# Designing a minibinder against a Marinifilum oxidoreductase

The target is an oxidoreductase from Marinifilum.

Target sequence: MKRNILITGGSAGMGLSTAIKFSENGDQVIITGRNREKLEEVKQKYPNIYTIASDVSISEERKALMSEIQKKFGHIDILFSNVGVGIFKPLTEISEDEFDQLVNINYKGTFFLIQEALKIMPDNSRIIVNASWTHHRGLYSSALYGSTKAAISHLVKSLSIELADRGININAISPGYINTEQFNEEMLGEQVAQARKKEVPLQRFGKPEEISGIVYFLSSPEASYINGQDILIDGGLTAVHNY

Starting binder sequence: GGRVTVKLTDKELFKAFAKFKKSLIENGIDVDQLFSVIYDSDGDITLVMTPDNLDIFFSQLQDFYEKNKDDPDIKDGLLKFYELVEKVYEESKQ

Here is the predicted structure of the unmutated complex.
């Protein structure tokens, strides 16, 4: 039976890699994003992926998104909540507008996206939320970003007990350094990239496919006893003392 | 006044921006004071700055562009980046 997969922030990076992974395995994939041009590019390149332009941080847009999915597909079997923004500045330099932006998108948006999606998710569905390594270990300039991701990680724990009687598992993943078009070794330059890689036991950044793999696995029946977890995918970055 | 934004939506823009940012640092400019950088899950980068800082930013970009416009590694992305910032600059003066 074909599963319906909703991936938010699915037009680029880890979200797109994950959308491709599910689609290539025969699932019906629905992606959202705010960039209509990128969504159109995905639609042209991957015609089996259904695209919906939506800012999931906006209540009316979340409701319209769920209404369209319900009308077109009936329900959601797998949710990968991947929308987020990154601003990396010392606490003393964060403005209240930047604070509101990150909290509203990373935490509030995720919170209410899950609430709305649950209305059209059947029993035994799966939810995966994209968190970050940066809430597992302190990082200079990540006080706000990391705390929004810690809030998401806690939400996962709380919901794992609330949704258990419906057989709905919810987990977070926490990626380490992952090469994407907007953030990669080339953009950082050799010296900075090498310093970052030295912190990672595997001595490299991860690939988006290494994230899509774990999301896909967590969606499978073989992951049925994994619930309420926050799984680091970081090459060992946070598991060790920095030599 | 307010704040202005420059939105970068593709790989060639990212590369041009990264090289421009490196040149600002090499020139002794405190980039964290000049602008803020927002990364989003749509795969876009948004630069945010004051109009006064946009004047400085564009002046530095004009110099960088003239020095690097024929560099085959970045010339297409740099032209696109320059035209994007120029448009935002001109709109900020209206």
């Amino acid at each position: 039976m074909k599963r319906n997969i909703l991936i938010t922030g699915g037009s680029a990076g880890m979200g797109l890699s994950t959308a491709i992974k599910f689609s290539e395995n025969g699932d019906q994939v629905i992606i959202t994003g705010r960039n209509r041009e990128k969504l159109e590019e995905v639609k042209q390149k991957y015609p089996n992926i259904y695209t919906i332009a939506s800012d999931v941080s906006i209540s009316e847009e979340r409701k319209a998104l769920m209404s369209e999915i319900q009308k077109k597909f009936g329900h959601i079997d797998i949710l990968f909540s991947n929308v987020g923004v990154g601003i990396f500045k010392p606490l003393t330099e964060i403005s209240e507008d930047e604070f509101d932006q990150l909290v509203n998108i990373n935490y509030k948006g995720t919170f209410f996206l899950i609430q709305e999606a649950l209305k059209i998710m059947p029993d035994n569905s799966r939810i995966i939320v994209n968190a970050s390594w940066t809430h597992h270990r302190g990082l200079y300039s990540s006080a706000l970003y990391g705390s929004t991701k810690a809030a998401i990680s806690h939400l996962v724990k709380s919901l794992s007990i609330e949704l258990a009687d419906r057989g709905i598992n919810i987990n977070a993943i926490s990626p380490g350094y992952i090469n994407t078009e907007q953030f990669n070794e080339e953009m950082l330059g050799e010296q900075v990239a090498q310093a970052r890689k030295k912190e990672v036991p595997l001595q490299r950044f991860g690939k988006p496919e290494e994230i899509s793999g774990i999301v896909y696995f967590l969606s499978s029946p073989e992951a049925s006893y994994i619930n309420g977890q926050d799984i680091l995918i970081d090459g060992g970055l946070t598991a060790v003392h920095n030599y | 006044g307010g704040r202005v934004t420059v939105k970068l939506t593709d790989k060639e823009l990212f590369k041009a921006f990264a090289k421009f940012k490196k040149s600002l640092i090499e020139n002794g400019i405190d980039v964290d004071q000049l602008f803020s950088v927002i990364y989003d899950s749509d795969g876009d980068i948004t630069l945010v700055m004051t109009p006064d800082n946009l004047d400085i930013f564009f002046s530095q970009l004009q110099d960088f562009y003239e020095k690097n416009k024929d560099d085959p590694d970045i010339k297409d992305g740099l032209l696109k980046f320059y035209e994007l910032v120029e448009k935002v600059y001109e709109e900020s003066k209206q």

All structures and binding effects described here are computed predictions, not measurements.

## Design 1: Ala18→Leu + Ser41→Asn

The binder's helical Ala18 rests against target Met187, while its loop residue Ser41 touches target Val83 and hydrogen-bonds to the backbone of target Gly84. With both changes, predicted binding drops, so the starting design stays.

Leu18 still meets Met187. Asn41 keeps the backbone pairing with Gly84, but its side chain bonds to target Asn82 instead, and binder Asp42 and Gly43 lose their backbone bonds to target Lys38. The larger side chain may displace the loop.

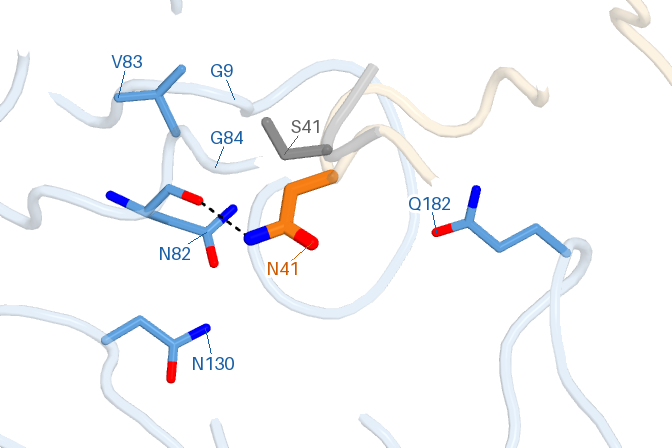
Ser41→Asn near target Asn82, Val83 and Gly84, with the old side chain gray, the new one orange and target residues blue. The close-ups each come from a single predicted structure, whose polar contacts are dashed; some don't hold up in repeat predictions, and the text doesn't count them.

## Design 2: Asp42→Asn + Ile45→Met

The binder's loop residue Asp42 lies against target Arg34 and Asn35, forming a salt bridge with the arginine. Its Ile45, on the third strand, touches target Gln182. Introducing these changes is expected to lower binding, and they are dropped.

Asn42 keeps the hydrogen bonds but loses the packing and salt bridge, while Met45 shifts to target Met187. Removing the negative charge beside Arg34 is a plausible cost.

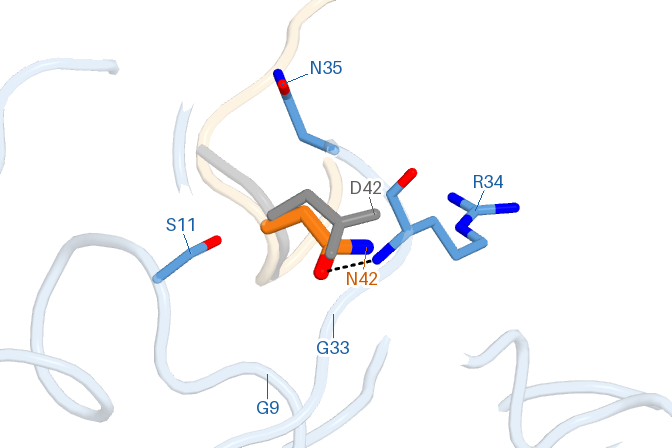
Asp42→Asn beside target Arg34 and Asn35.

## Design 3: Ser36→Thr + Ile38→Val

On the binder's second strand, Ser36 hydrogen-bonds to target Lys89 and Glu98, and Ile38 leans on target Ile87. The changes strengthen predicted binding, and both carry forward into the best design so far.

Thr36 keeps only the Lys89 bond, and Val38 still meets Ile87, so the contacts do not explain the gain. Threonine's branched side chain may help by favoring a strand conformation.

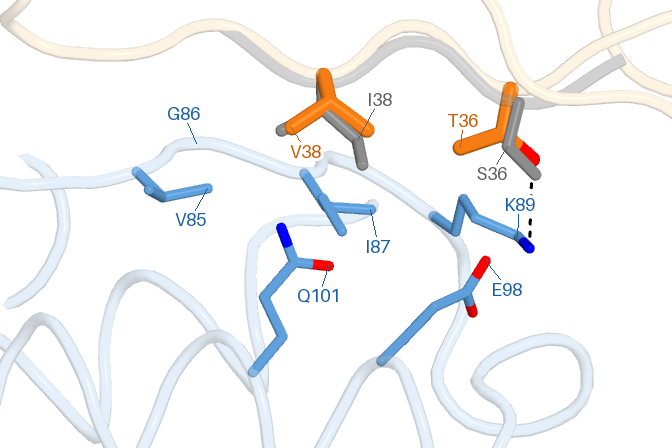
Ser36→Thr and Ile38→Val near target Ile87, Lys89 and Glu98.

## Design 4: Ser41→Gly + Asp42→Glu

Binder Ser41 holds target Val83 and Gly84, and Asp42 pairs with target Arg34. This variant is modelled as a worse binder than the best design so far and is set aside.

Gly41 retains only the backbone pairing with Gly84. Glu42 reaches target Ser11 and Gly33 but loses the salt bridge. A more flexible loop or a misplaced charge could be responsible.

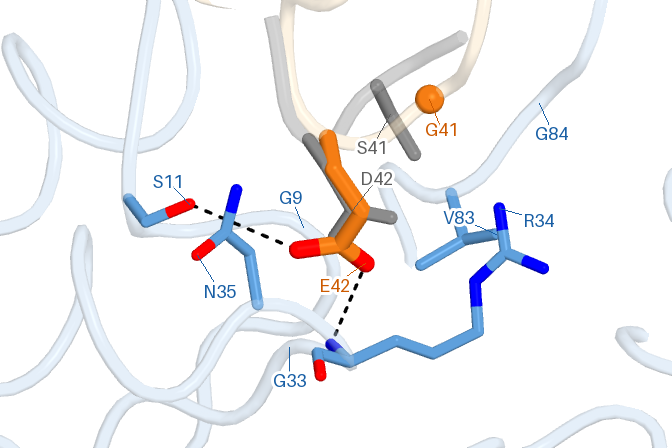
Ser41→Gly and Asp42→Glu near target Arg34, Val83 and Gly84.

## Design 5: Asp42→Glu + Asp44→Ala

Binder Asp42 engages target Arg34, while Asp44, on the third strand, hydrogen-bonds to target Asn35 and forms a salt bridge with target Lys38. We'd expect weaker binding from this variant, so neither change stays.

Here Glu42 keeps the Arg34 salt bridge, but Ala44 retains only a backbone bond to target Gln182. Losing the acid at 44 probably contributes.

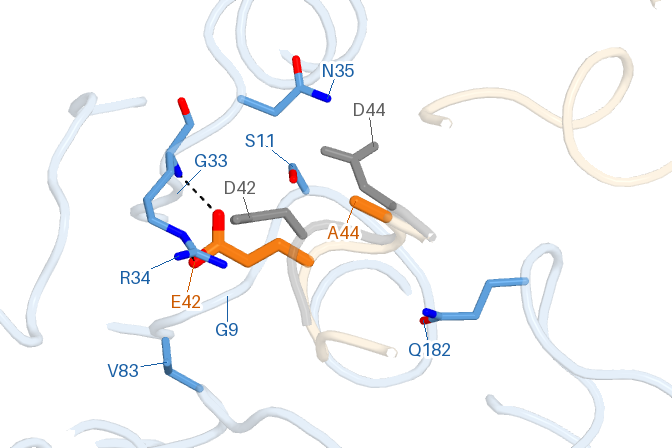
Asp42→Glu and Asp44→Ala near target Arg34, Asn35 and Gln182.

## Design 6: Asp42→Pro + Asp44→Ser

These binder aspartates face the target's positively charged Arg34 and Lys38. With proline and serine in their place, predicted association is strongly disfavored, and the variant is discarded.

The binder cannot be placed reliably, so its contacts are unknown. Removing both charges while stiffening the loop with proline may be too disruptive.

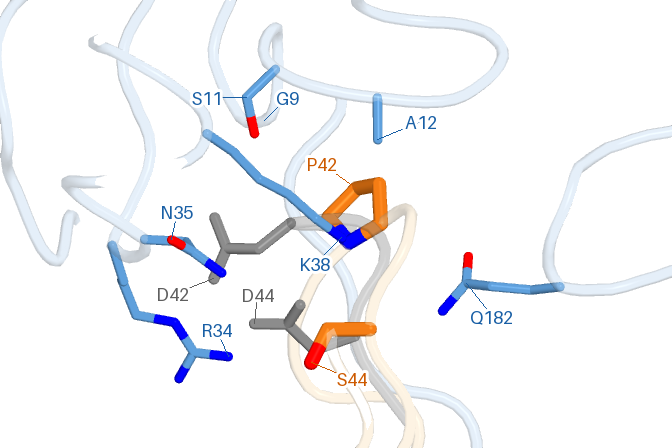
Asp42→Pro and Asp44→Ser laid onto the earlier design's pose, near target Arg34, Asn35 and Lys38.

## Design 7: Lys19→Arg + Gly43→Lys + Asp44→Met

The binder's helical Lys19 has no stable target contact. Its Gly43 meets target Lys38 through the backbone, and Asp44 binds target Asn35 and Lys38. Given these changes, computed binding falls sharply, and none is kept.

Arg19 also finds no lasting partner. Lys43 gains a salt bridge with target Glu181 but sits close to Lys38, while Met44 loses the aspartate's side-chain bonds. Replacing attraction to Lys38 with repulsion likely outweighs the new bridge.

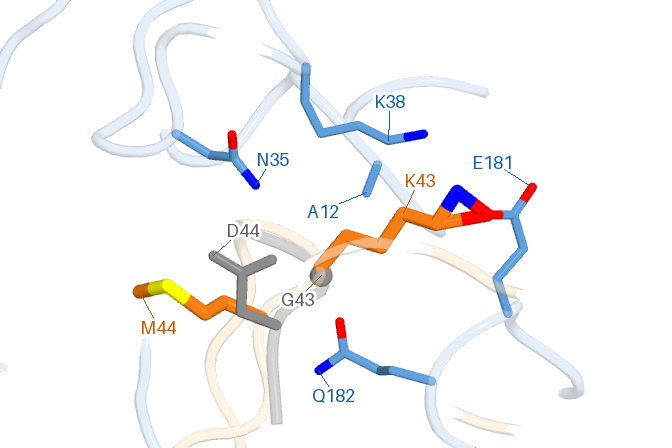
Gly43→Lys and Asp44→Met near target Asn35, Lys38 and Glu181.

## Design 8: Ala18→Met + Ser41→Val

Binder Ala18 touches target Met187, and the Ser41 hydroxyl bonds to the backbone of target Gly84. Introducing methionine and valine is predicted to reduce binding, so both original residues stay.

Met18 keeps the Met187 contact. Val41 lies along target Asn82, Val83 and Gly84 but has no hydroxyl, and binder Asp42 loses its packing with target Arg34 and Asn35. Extra bulk may again unsettle the loop.

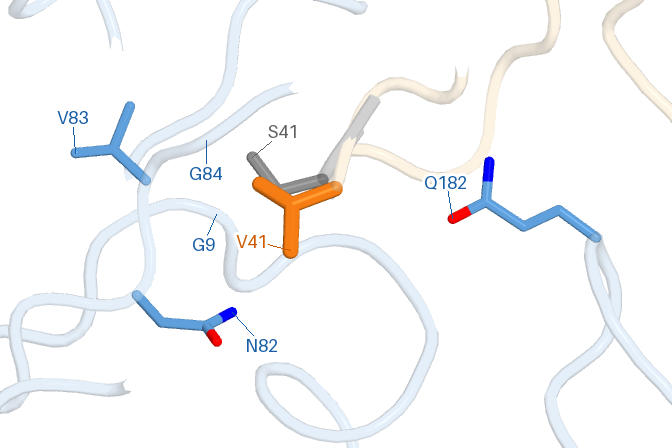
Ser41→Val beside target Asn82, Val83 and Gly84.

## Design 9: Lys11→Gln + Tyr39→Glu + Asp44→Phe

The binder's helical Lys11 grazes target Glu181. Its second-strand Tyr39 pairs backbones with target Gly86 and lies against target Phe88, while Asp44 binds target Asn35, Lys38 and Gln182. The changes weaken predicted binding and are dropped.

Gln11 remains peripheral. Glu39 keeps the backbone pairing but loses Phe88, and Phe44 merely rests against Asn35. An acid probably suits the aromatic site poorly, as does a ring the polar one.

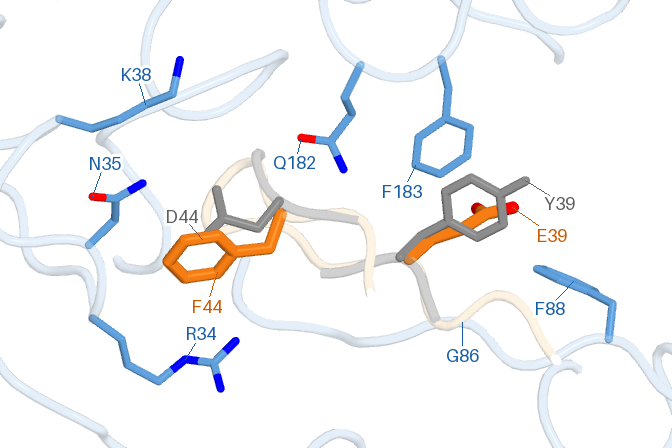
Tyr39→Glu and Asp44→Phe near target Phe88, Asn35 and Lys38.

## Design 10: Thr9→Ser + Gln33→Asn

In the binder's loops, Thr9 bonds to target Lys38 through its backbone, and Gln33 just brushes target Glu93. In the prediction, this variant looks neither better nor worse, so the best design so far stands.

Ser9 preserves the bond, which needs no particular side chain. Asn33 loses a contact that was probably unimportant.

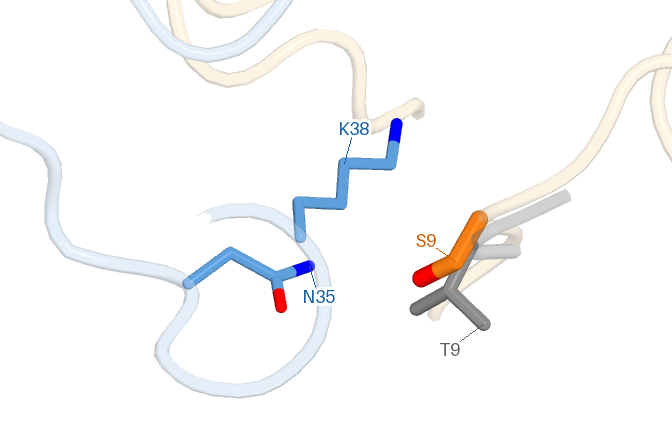
Thr9→Ser near target Asn35 and Lys38.

## Design 11: Thr36→His + Ser41→His

Binder Thr36 hydrogen-bonds to target Lys89, and Ser41 fits against target Val83 and Gly84. For the double histidine variant, we'd expect weaker binding than for the best design so far, which stays.

His36 touches Lys89 and bonds to target Glu98. His41 bonds to the backbone of target Asn82, while binder Gly43 loses its bond to target Lys38. The ring may crowd the loop despite the new contacts.

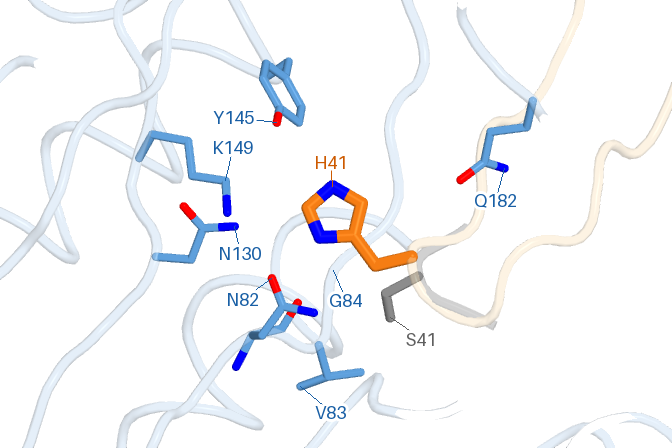
Ser41→His near target Asn82, Val83 and Gly84.

## Design 12: Phe14→Leu + Val37→Met + Tyr39→Phe

The binder's helical Phe14 touches target Glu181, Gln182 and Met187. On its second strand, Val37 skims target Gly86 and Ile87, and Tyr39 meets target Gly86 and Phe88. Predicted association is favored over the best design so far, and all three changes carry forward.

Leu14 keeps Glu181 and Met187, Met37 extends lightly to Met187, and Phe39 adds Gln182. Binder Ala18 now touches target Glu186, with which binder Lys19 forms a salt bridge. The helix may seat better, though no single change can be credited.

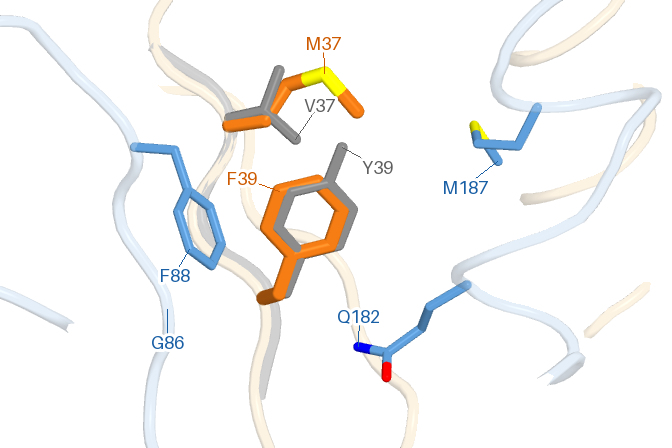
Val37→Met and Tyr39→Phe near target Gly86, Phe88, Gln182 and Met187.

## Design 13: Lys11→Gln + Phe39→Tyr + Asp44→Glu

Binder Lys11 now lies against target Glu181, Phe39 meets target Gly86, Phe88 and Gln182, and Asp44 binds target Asn35 and Lys38. With these changes, predicted binding stays level, and they are not adopted.

Gln11 and Tyr39 preserve their predecessors' contacts. Glu44 keeps the Asn35 bond without the Lys38 salt bridge, suggesting that this bridge is dispensable when an acid remains.

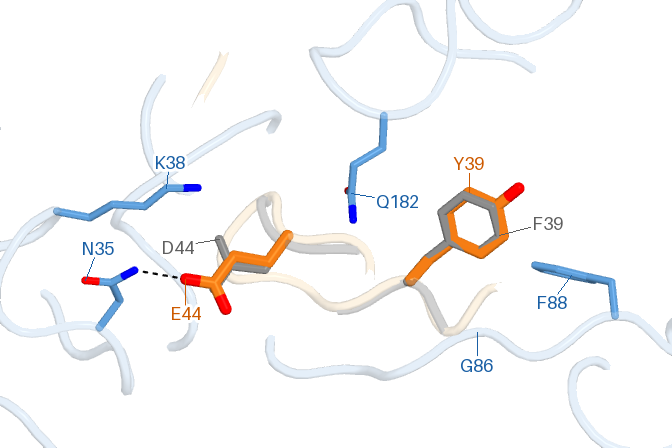
Phe39→Tyr and Asp44→Glu near target Phe88, Asn35 and Lys38.

## Design 14: Lys11→Arg + Phe17→Ile + Ser41→Thr

On the binder's helix, Lys11 touches target Glu181 and Phe17 touches target Met187, while its Ser41 bonds to target Gly84. Introducing these changes is expected to lower binding greatly, and the variant is discarded.

Arg11 gains a salt bridge with Glu181, and Thr41 keeps serine's hydrogen bonds. However, Ile17 and binder Leu14 both lose Met187, and binder Ala18 loses target Glu186. Poorer helix packing is a likely cause, though threonine's added bulk may contribute.

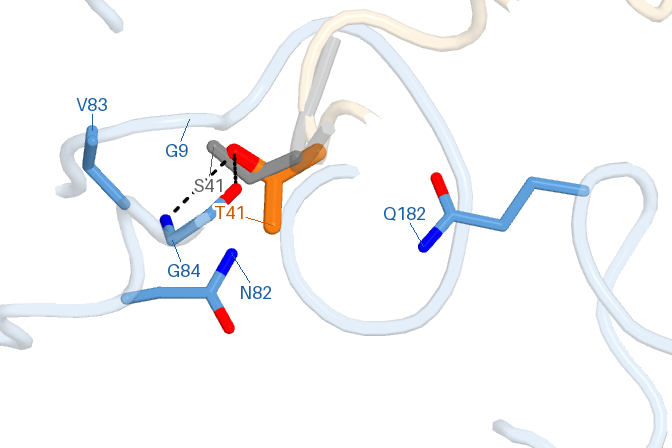
Ser41→Thr beside target Val83 and Gly84.

## Design 15: Gln33→Glu + Phe39→Tyr

Binder Gln33 makes only glancing contact with target Glu93, and Phe39 meets target Gly86, Phe88 and Gln182. These changes leave predicted binding about the same, so the best design so far remains.

Glu33 has no steady partner, and Tyr39 keeps Gly86 and Phe88. Either ring seems acceptable, suggesting that design 12 owes its gain mainly to its other changes.

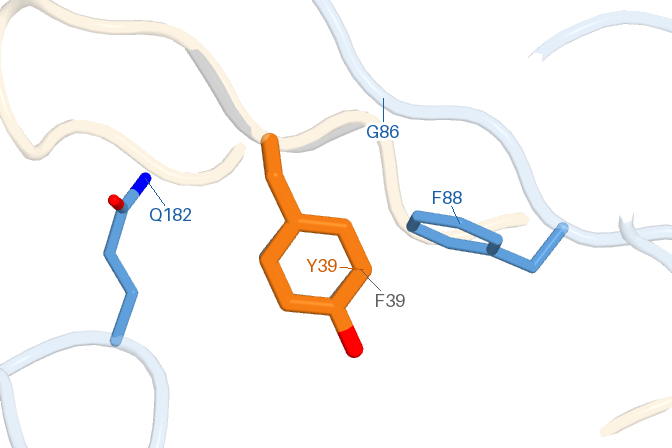
Phe39→Tyr beside target Gly86, Phe88 and Gln182.

## Design 16: Phe39→Arg + Asp44→His

Binder Phe39 sits against target Phe88, and Asp44 pairs with target Asn35 and Lys38. This variant is modelled as a much worse binder and is dropped.

No trustworthy bound arrangement emerges, so contacts cannot explain the result. Losing the ring at 39 and the acid at 44 probably weakens both sites at once.

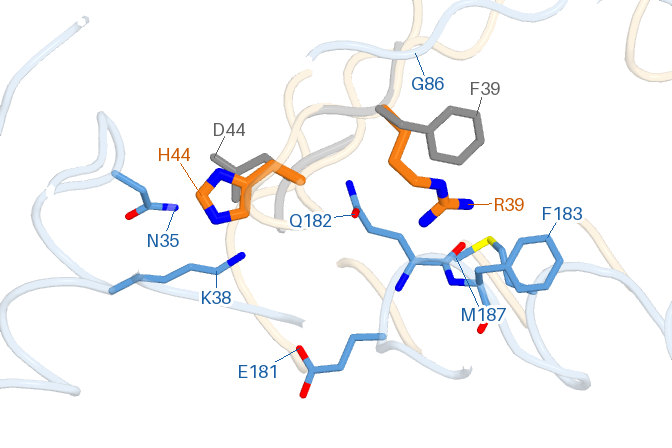
Phe39→Arg and Asp44→His laid onto the earlier design's pose, near target Gly86, Asn35 and Lys38.

## The best design overall

Design 12 is the best overall, carrying Phe14→Leu + Ser36→Thr + Val37→Met + Ile38→Val + Tyr39→Phe. It is predicted to bind far better than the start, with a confidently modelled interface.

Final binder sequence: GGRVTVKLTDKELLKAFAKFKKSLIENGIDVDQLFTMVFDSDGDITLVMTPDNLDIFFSQLQDFYEKNKDDPDIKDGLLKFYELVEKVYEESKQ

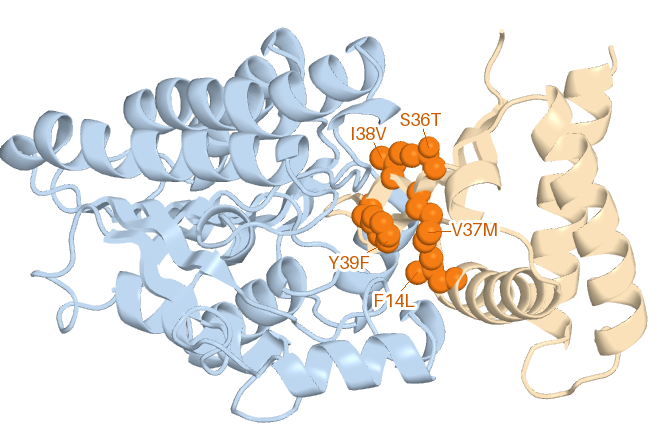
The final complex, with the target pale blue, the binder pale orange and side chains that differ from the start as orange spheres.

## What this target wants from a binder

The predictions favor a binder strand running along target Gly86 to Lys89. It pairs backbones at binder position 39, where phenylalanine or tyrosine meets target Phe88, with Val38 against target Ile87 and Thr36 bonding to target Lys89.

They also favor a compact, acidic turn in the binder: Asp40 and Asp42 facing target Arg34, a small Ser41 bonding to target Gly84, glycine at 43, and aspartate or glutamate at 44 beside target Asn35 and Lys38. Around target Met187, they favor nonpolar packing from binder Leu14, Phe17, Ala18 and Ile45, with binder Lys19 reaching target Glu186. Binder positions 9 and 33 appear tolerant of the conservative changes tried.

Because changes always came in groups, the warnings are inferences. The predictions favor avoiding replacements for binder Ser41 or Asp42, loss of the acid at 44, charged residues at 39, bulk at 18, loss of the ring at 17, and positive charge beside target Lys38.